Changing a nanobody against a PqqD family protein

The target is a PqqD family protein from Azohydromonas: MGTTSPGSPGMIVREVDGELLVLDTASNHIHQLNRTASIVWRMCREGADPPAIAAALAADFTVDEALALADVQQTLQQLASLNLLSARA

The starting nanobody, numbered sequentially along its chain like the target, is: QVQLQESGGGLVQPGGSLRLSCAASGDIFSIYAMGWYRQAPGHQRELVAVKFVSGYTEYTESVKGRFTISRDNARKMVYLQMNSLKPEDTAVYYCNAAKMIGGITTIGGGTYWGQGTQVTVSS

Predicted starting complex, target first:
Amino acid sequence: MGTTSPGSPGMIVREVDGELLVLDTASNHIHQLNRTASIVWRMCREGADPPAIAAALAADFTVDEALALADVQQTLQQLASLNLLSARA
Amino acid sequence: QVQLQESGGGLVQPGGSLRLSCAASGDIFSIYAMGWYRQAPGHQRELVAVKFVSGYTEYTESVKGRFTISRDNARKMVYLQMNSLKPEDTAVYYCNAAKMIGGITTIGGGTYWGQGTQVTVSS
């Protein structure tokens, strides 16, 4: 079974061109995270807090850090509403 | 708001073909994915096929090679071409659509489902 990238139990994670696809096999939901949301999700699962994530995005995309923080917070709210923040933050 | 209307279901013999259509109306430019789910009596609703605006396409294993999802952006339609139909494909087929929120597009849940169209494959 080399075709799956297991994440949390009940989830299969794939990456295509810097964007994550998360298949929730229990709910049959598929989440496609765009490039910025993919970075947010990955860094959040690694324990980074929102300001650290925003700083990374601001550097990568050459954008204002305050705008990046607002985007990060919106993405985190959506990840929470989808129950994708099961990793400890 | 988005409204979805399926059509194209019906009764067909094993080995036959059907094409399902889903028309989207309302705030259709905010849709980032559309797809098809199905539910047979006594079973959970299951994924059949999904297509994201990004081009990513996914099929459940049992339909690979037989079903093809396609999209007509000019007509705001999504289609499911179903070939080599089997009795096991008998189900109500639902169209589902998803917006992107916070950089995330989620199909299979969310707010926009059609009413369903019955597909019956019988000998």
């Amino acid at each position: 079974m080399g075709t799956t990238s297991p994440g949390s139990p009940g989830m299969i994670v794939r990456e295509v061109d810097g964007e994550l696809l998360v298949l929730d096999t229990a709910s049959n939901h598929i989440h496609q995270l765009n490039r910025t949301a993919s970075i947010v999700w990955r860094m959040c699962r690694e324990g980074a807090d929102p300001p650290a994530i925003a700083a990374a995005l601001a550097a990568d995309f050459t954008v204002d850090e305050a705008l990046a923080l607002a985007d990060v917070q919106q993405t985190l709210q959506q990840l929470a509403s989808l129950n994708l923040l099961s990793a400890r933050a | 708001q988005v409204q979805l209307q399926e059509s194209g279901g019906g009764l067909v013999q094993p080995g036959g073909s059907l094409r399902l259509s889903c028309a989207a109306s309302g705030d259709i430019f905010s849709i980032y994915a559309m797809g098809w789910y199905r539910q047979a009596p006594g079973h959970q609703r299951e994924l059949v096929a999904v297509k994201f605006v990004s081009g990513y396409t996914e099929y459940t294993e049992s339909v690979k090679g037989r079903f093809t999802i396609s999209r007509d952006n000019a007509r705001k339609m999504v289609y499911l071409q179903m070939n080599s139909l089997k009795p096991e494909d008998t189900a109500v087929y639902y169209c589902n659509a998803a917006k992107m929120i916070g950089g995330i597009t989620t199909i299979g849940g969310g707010t926009y489902w059609g009413q369903g169209t019955q597909v019956t494959v019988s000998s």

All structures here, and all verdicts on whether a change strengthens or weakens binding, are computed rather than measured.

The first design makes I101Y and G103N in the binder's CDR3 loop. In the starting nanobody, our baseline, I101 rests against target Q78, and G103 forms a backbone-to-backbone hydrogen bond with target N34. The design is expected to be a much weaker binder. N103 keeps that bond and adds others to target N34, D71, T75 and Q78, while Y101 bonds to Q78 through its backbone. However, binder G102 loses its hydrogen bond to target T75. The loop may be rearranging to fit the new side chains, at a cost the extra bonds do not repay.

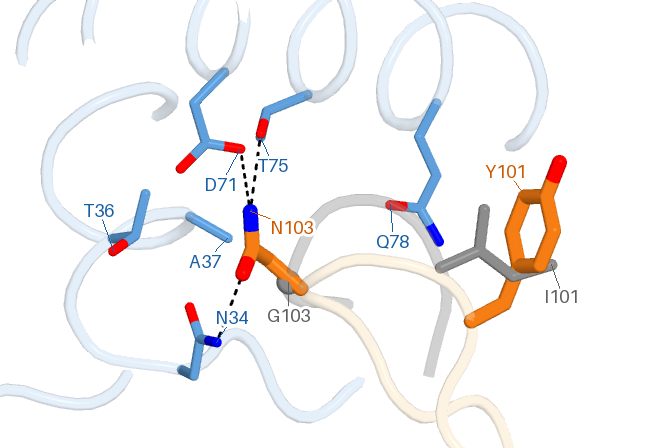
G103N and I101Y near target N34, T75 and Q78, with old side chains in gray, new ones in orange and target residues in blue. In every panel, a dashed line is a polar contact in that particular model; some don't hold up in repeat predictions, and the text doesn't count them.

Back on the starting sequence, the next design combines I101L, G103Y and G109N. The first two positions meet target Q78 and N34, while G109 only grazes target H29. The combination is computed to be strongly unfavorable, and no reliable bound structure emerges. A tyrosine may be too bulky for position 103, though the other changes could contribute.

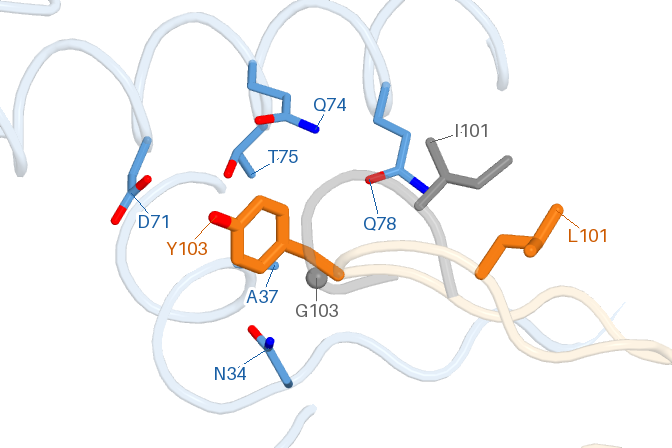
G103Y and I101L beside target N34, A37, T75 and Q78.

Y56M, G108H and G109T span two loops. In CDR2, Y56 hydrogen bonds to target R14 and lies against L21, while the two CDR3 glycines brush target H29. By the model, this design is far less likely to bind. Its position on the target is uncertain. Methionine cannot reproduce the tyrosine's hydroxyl bond, and replacing both glycines may restrict how CDR3 bends.

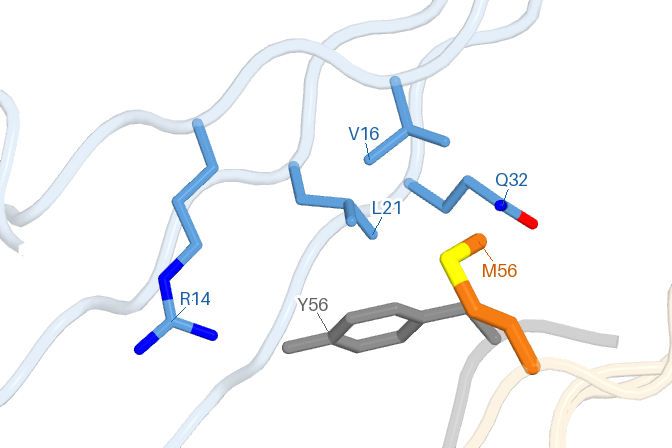
Y56M laid onto the baseline pose, with target R14, V16, L21 and Q32.

Another design joins Y56L and G103R with T106K. Y56 normally meets target R14 and L21, and G103 meets target N34. T106 nestles among target H29, H31 and L82, hydrogen bonding to H31. These changes are predicted to be very harmful. No dependable complex is available to inspect, but long, positively charged side chains may fit poorly where glycine and threonine sit.

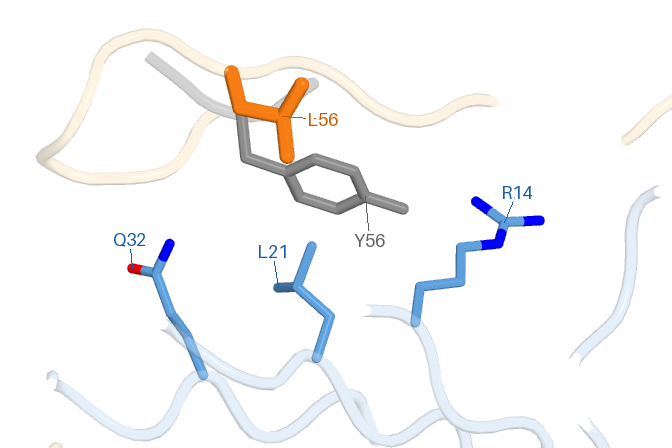
Y56L superimposed on the baseline pose, near target R14, L21 and Q32.

I101N, G103W and T106P all fall in CDR3, at positions that touch target Q78, N34 and the H31 region, respectively. The result is expected to be a far weaker binder, and the model cannot place it with confidence. Proline constrains the backbone and lacks threonine's hydroxyl, while tryptophan needs far more room than glycine, so either could disturb the loop.

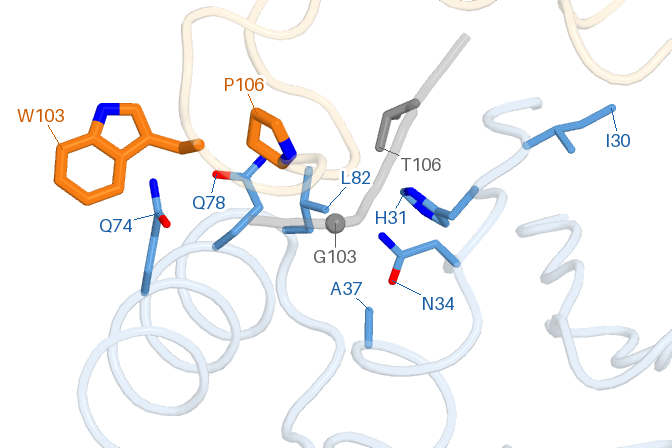
G103W and T106P laid onto the baseline pose, with target H31, N34, Q78 and L82.

Next come F52L, Y56F and G103P. The F52 ring in CDR2 lies against target I30 and Q32, Y56 bonds to target R14, and G103 pairs with the backbone of target N34. This set is computed to be highly unfavorable, with no convincing docked arrangement. Each change removes something potentially useful: an aromatic ring at 52, a hydroxyl at 56, and a backbone NH and flexibility at 103.

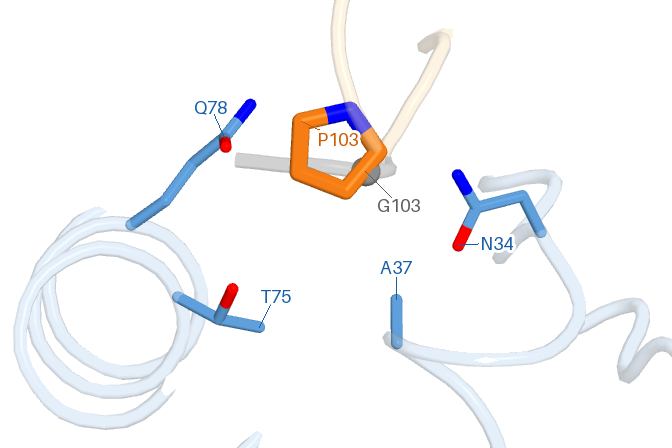
G103P alongside target N34, A37, T75 and Q78.

I101E and G109V replace the isoleucine resting on target Q78 and the glycine skimming target H29. The pair is predicted to be harmful. V109 makes fuller contact with H29, but E101 hardly reaches Q78, and binder framework residue R45 loses its backbone hydrogen bond to target N28. The added packing seems too little to offset these losses.

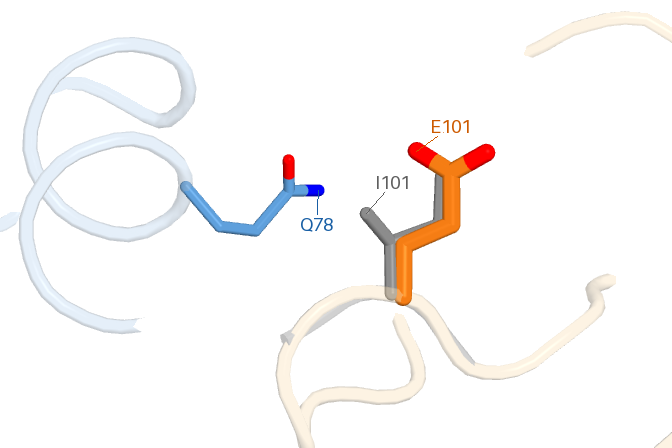
I101E next to target Q78.

The following design carries Y56L, G102F and I104K. Y56 contacts target R14 and L21, the G102 backbone bonds to target T75, and I104 sits among target L33, Q78, L79 and L82. The model makes this design much less likely to bind and finds no trustworthy placement for it. Putting a charged lysine among leucines is a plausible cause, although its effect is not isolated.

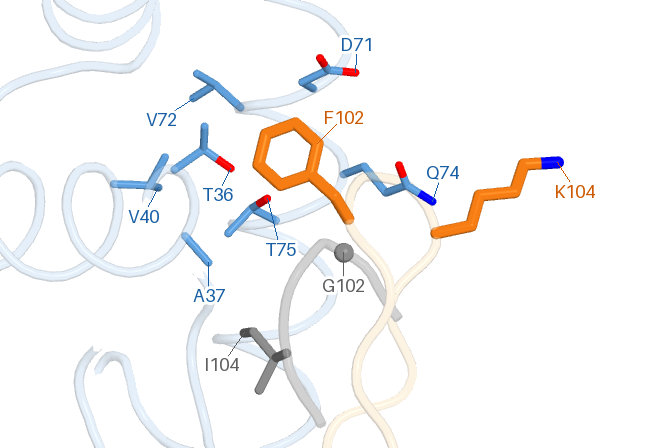
I104K and G102F overlaid on the baseline pose, with target A37, V40, Q74 and T75.

F52H, I107S and G108D center on target I30. Both F52 and I107 press against it, I107 also pairs with its backbone, and G108 lightly touches target N28 and H29. The changes are computed to be very unfavorable. The bound geometry is unresolved, but making the partners of a hydrophobic residue more polar probably leaves it poorly covered.

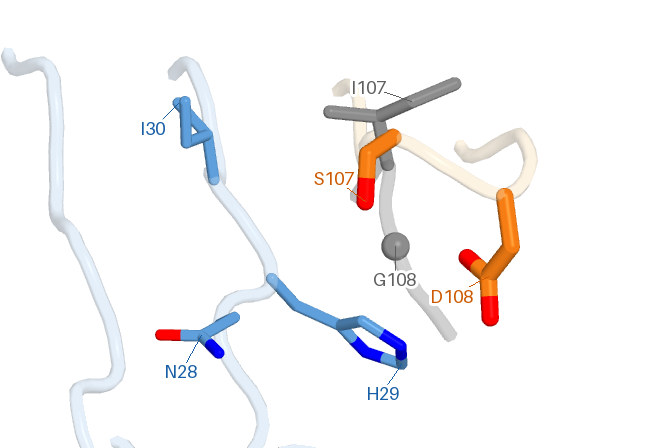
I107S and G108D beside target N28, H29 and I30.

G102A, T105I and I107V alter CDR3 residues whose backbones hydrogen bond to target T75, Q32 and I30, in that order. This design is expected to be a much weaker binder. It yields no credible complex, so there are no contacts to explain the drop or to show which change is responsible.

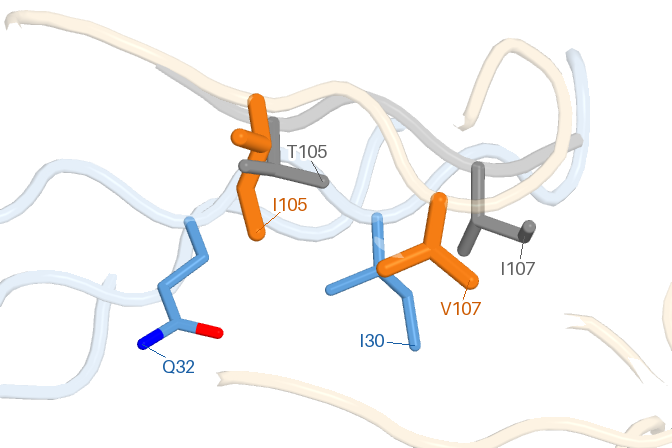
I107V and T105I with target I30 and Q32.

G102W and G103S give side chains to the adjacent glycines that bond to target T75 and N34. Together they are predicted to be severely harmful, and the nanobody has no well-defined position on the target. Glycine allows backbone angles that other residues resist, so losing both may prevent the loop from turning as before. The tryptophan's bulk could add to the problem.

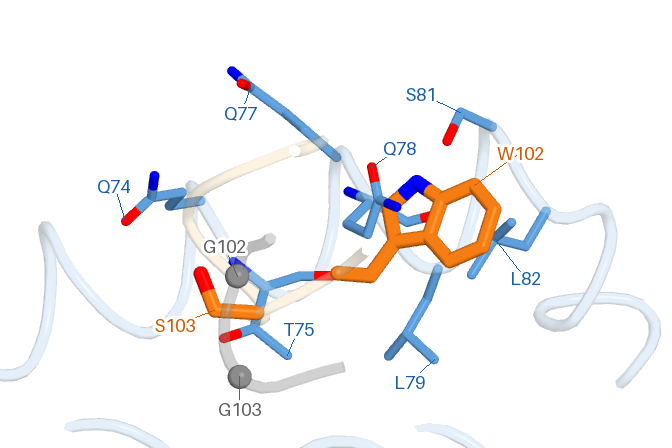
G102W and G103S laid onto the baseline pose, near target Q74, T75, Q78 and L82.

G103S appears again, now with S54F and G108K. In the baseline, S54 in CDR2 hydrogen bonds to target Q32, G103 bonds to target N34, and G108 skirts target N28 and H29. By the model, binding is far less likely, and the arrangement of the two proteins is uncertain. Phenylalanine cannot supply serine's side-chain bond, and the two glycine replacements may also strain CDR3.

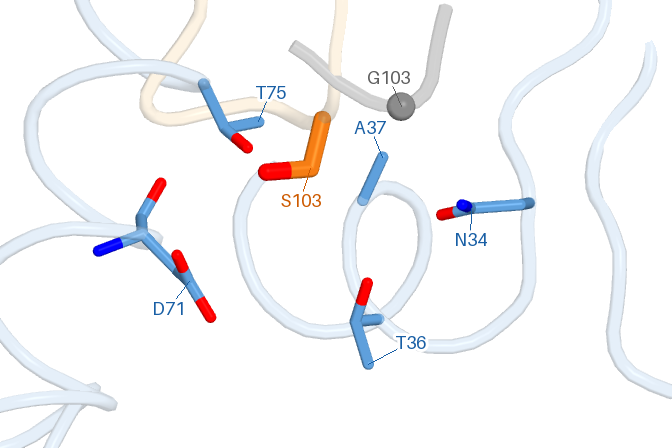
G103S superimposed on the baseline pose, with target N34, T36, A37 and T75.

G102S and T105L change residues that use their backbones to hold target T75 and Q32. The pair is computed to be strongly unfavorable. L105 keeps its backbone bond but gains no packing, and S102 touches target Q78 in place of bonding to T75. Binder S54 also loses its bond to target Q32. The two lost bonds may explain the result, with leucine perhaps disturbing the surroundings of Q32.

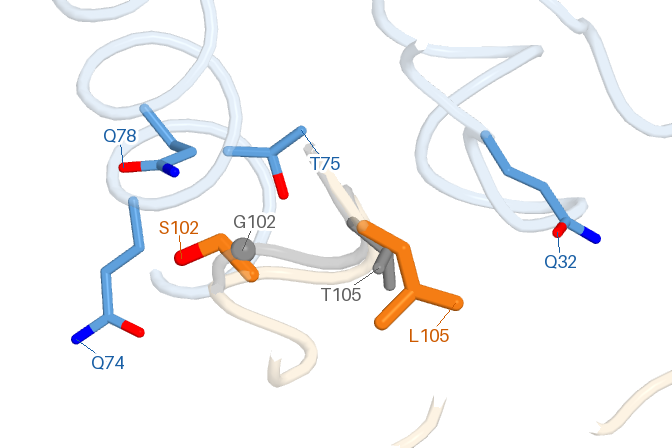
G102S and T105L near target Q32, Q74, T75 and Q78.

S54A, I101N and I104L come next. S54 bonds to target Q32, I101 leans on target Q78, and I104 fits among target L33, Q78, L79 and L82. The design is expected to be a weaker binder. N101 now hydrogen bonds to Q78, and binder Y56 gains a bond to target E19, but A54 scarcely meets Q32 and L104 retains only L33 and L79. Leucine is as large as isoleucine but branches differently, so shape may matter in this patch as well as hydrophobicity.

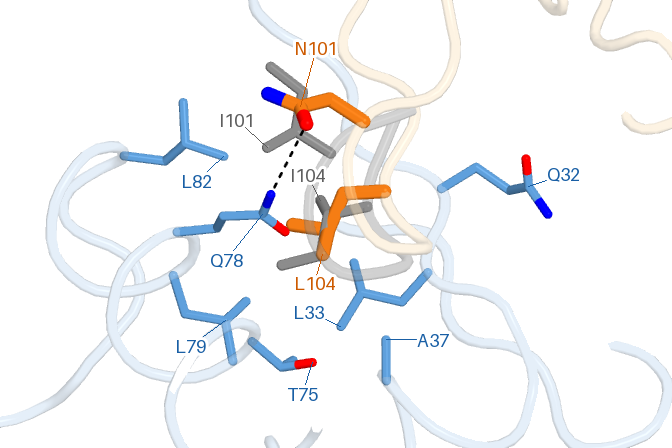
I104L and I101N among target L33, Q78, L79 and L82.

I101V and G103S shorten the side chain lying on target Q78 and enlarge the residue paired with target N34. They are predicted to be very harmful. S103 keeps the N34 bond and touches target A37, both new residues make backbone bonds to Q78, and binder G102 lets go of target T75. The first design shows the same exchange of backbone bonds, which suggests that even a small side chain at 103 may shift the loop.

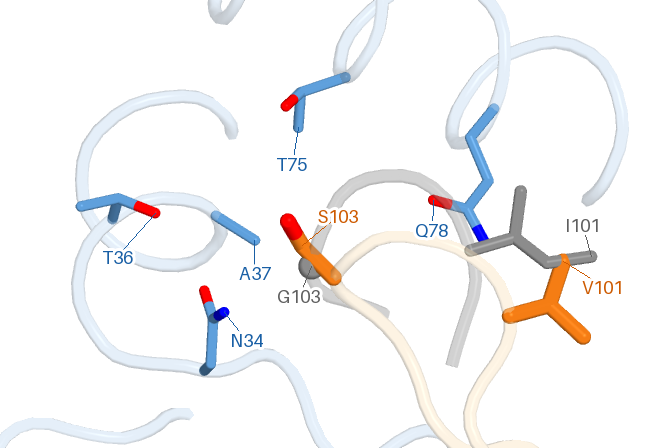
G103S and I101V with target N34, A37, T75 and Q78.

Y56S and T105Y remove the ring that meets target R14 and L21 and add one where the binder's backbone pairs with target Q32. The model rates this design much less likely to bind. S56 has no lasting contact with the target, Y105 makes only the existing backbone bond, and binder I107 stops packing against target I30. The design appears to give up packing without getting any in return.

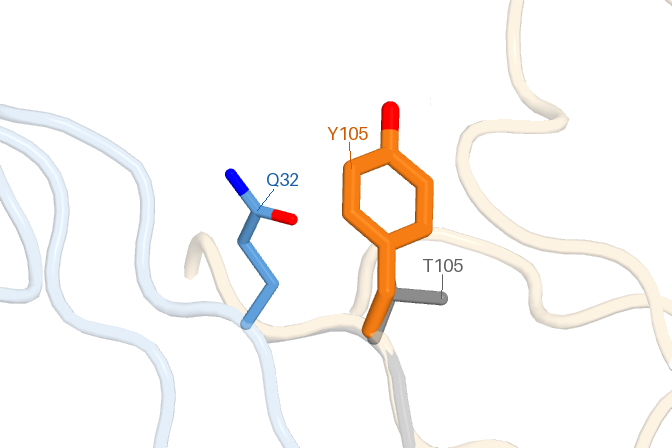
T105Y beside target Q32.

E58Y and I107V change two neighbors of target I30. E58 in CDR2 touches it and forms a salt bridge with target R14, while I107 holds I30 through both backbone and side chain. This design is expected to be a stronger binder, and it becomes the baseline. Y58 gives up the salt bridge and lies across target L23 and I30, V107 keeps both kinds of contact, and binder V50 now reaches I30 too. Better coverage of this hydrophobic surface plausibly outweighs the lost charge pair, though neither change can be credited alone.

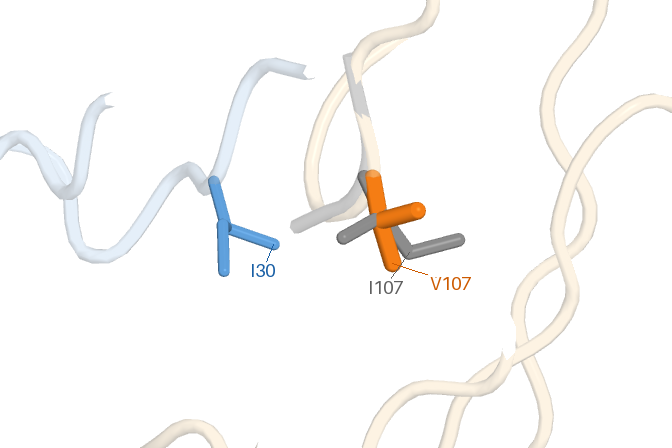
I107V next to target I30.

With Y58 retained, F52L and V107I replace the ring that now spans target L21, I30 and Q32 and restore isoleucine where valine holds I30. The pair is computed to be highly unfavorable, so the baseline keeps F52 and V107. L52 touches only Q32, and I107 keeps just its backbone bond. Binder Y37 also loses its packing against target N28, and binder S54 its bond to Q32. Neither changed side chain now covers I30, which may loosen the surrounding interface.

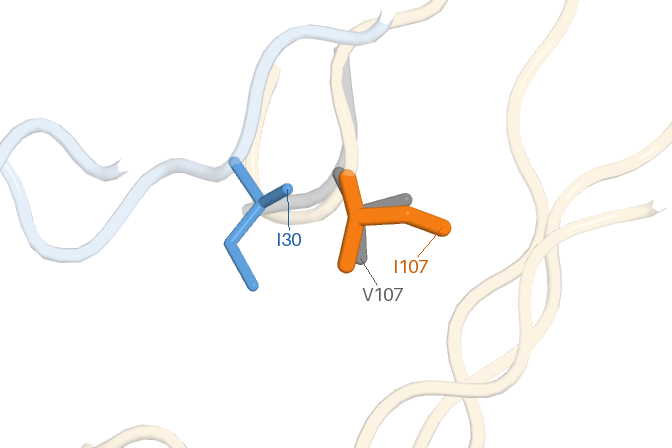
V107I next to target I30.

Y32N, G102A and T111G are also made on the baseline carrying Y58 and V107. Binder Y32 in CDR1 and T111 in CDR3 have no persistent target contact, while the G102 backbone bonds to target T75. The changes are predicted to be helpful, and all are kept. A102 preserves that bond and adds packing against target Q74 and Q78, and binder M100 now meets target N34. Binder N32 and G111 still make no stable contact. Alanine's methyl group may fill a small gap against the target helix, but the other changes could act through loop shape. G102A and I107V also appear in the earlier unfavorable design with T105I, which casts suspicion on T105I, although the backgrounds differ.

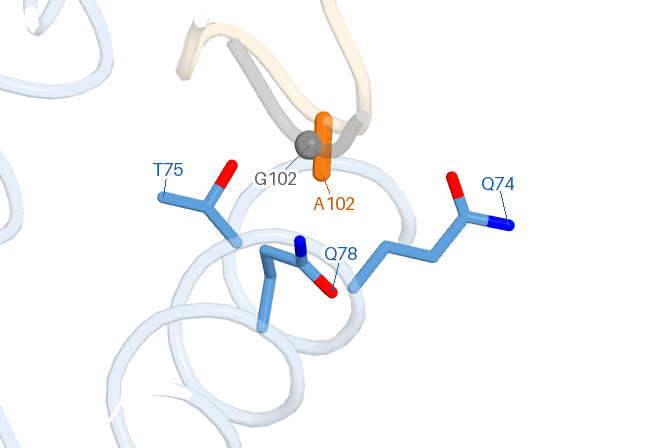
G102A beside target Q74, T75 and Q78.

The best design overall carries Y32N, E58Y, G102A, I107V and T111G. It has a confidently modelled interface and is expected to be a much stronger binder than the starting nanobody. Its sequence is: QVQLQESGGGLVQPGGSLRLSCAASGDIFSINAMGWYRQAPGHQRELVAVKFVSGYTYYTESVKGRFTISRDNARKMVYLQMNSLKPEDTAVYYCNAAKMIAGITTVGGGGYWGQGTQVTVSS

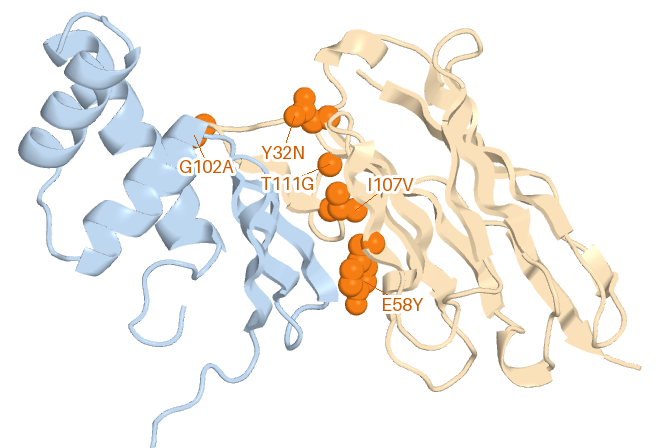
The whole final complex, with the target in pale blue, the binder in pale orange and the side chains that differ from the start as orange spheres.

The predictions favor a binder whose CDR3 runs along the edge of a target strand, with the backbones of binder residues 103, 105 and 107 paired to target N34, Q32 and I30. Against the neighboring helix, they favor isoleucine at 101 on target Q78, a small alanine at 102 that preserves the bond to target T75, and isoleucine at 104 among target L33, L79 and L82.

Around target L21, L23 and I30, the predictions favor hydrophobic cover, supplied by the binder's aromatic F52, Y56 and Y58 together with V50 and V107. The salt bridge to target R14 appears dispensable. Small hydroxyl side chains suit binder positions 54 and 106, which bond to target Q32 and H31, while framework Y37 and R45 hold target N28.

Because the changes always come in groups, the warnings about single positions are inferences. Every design that replaces binder G103 or T105 is predicted to bind far more weakly, so both are best kept. The predictions also argue against bulk at 102, charge at 104, polar residues facing target I30, and removing the rings at 52 and 56. New hydrogen bonds appear to be a poor trade when they cost existing backbone bonds or close hydrophobic packing.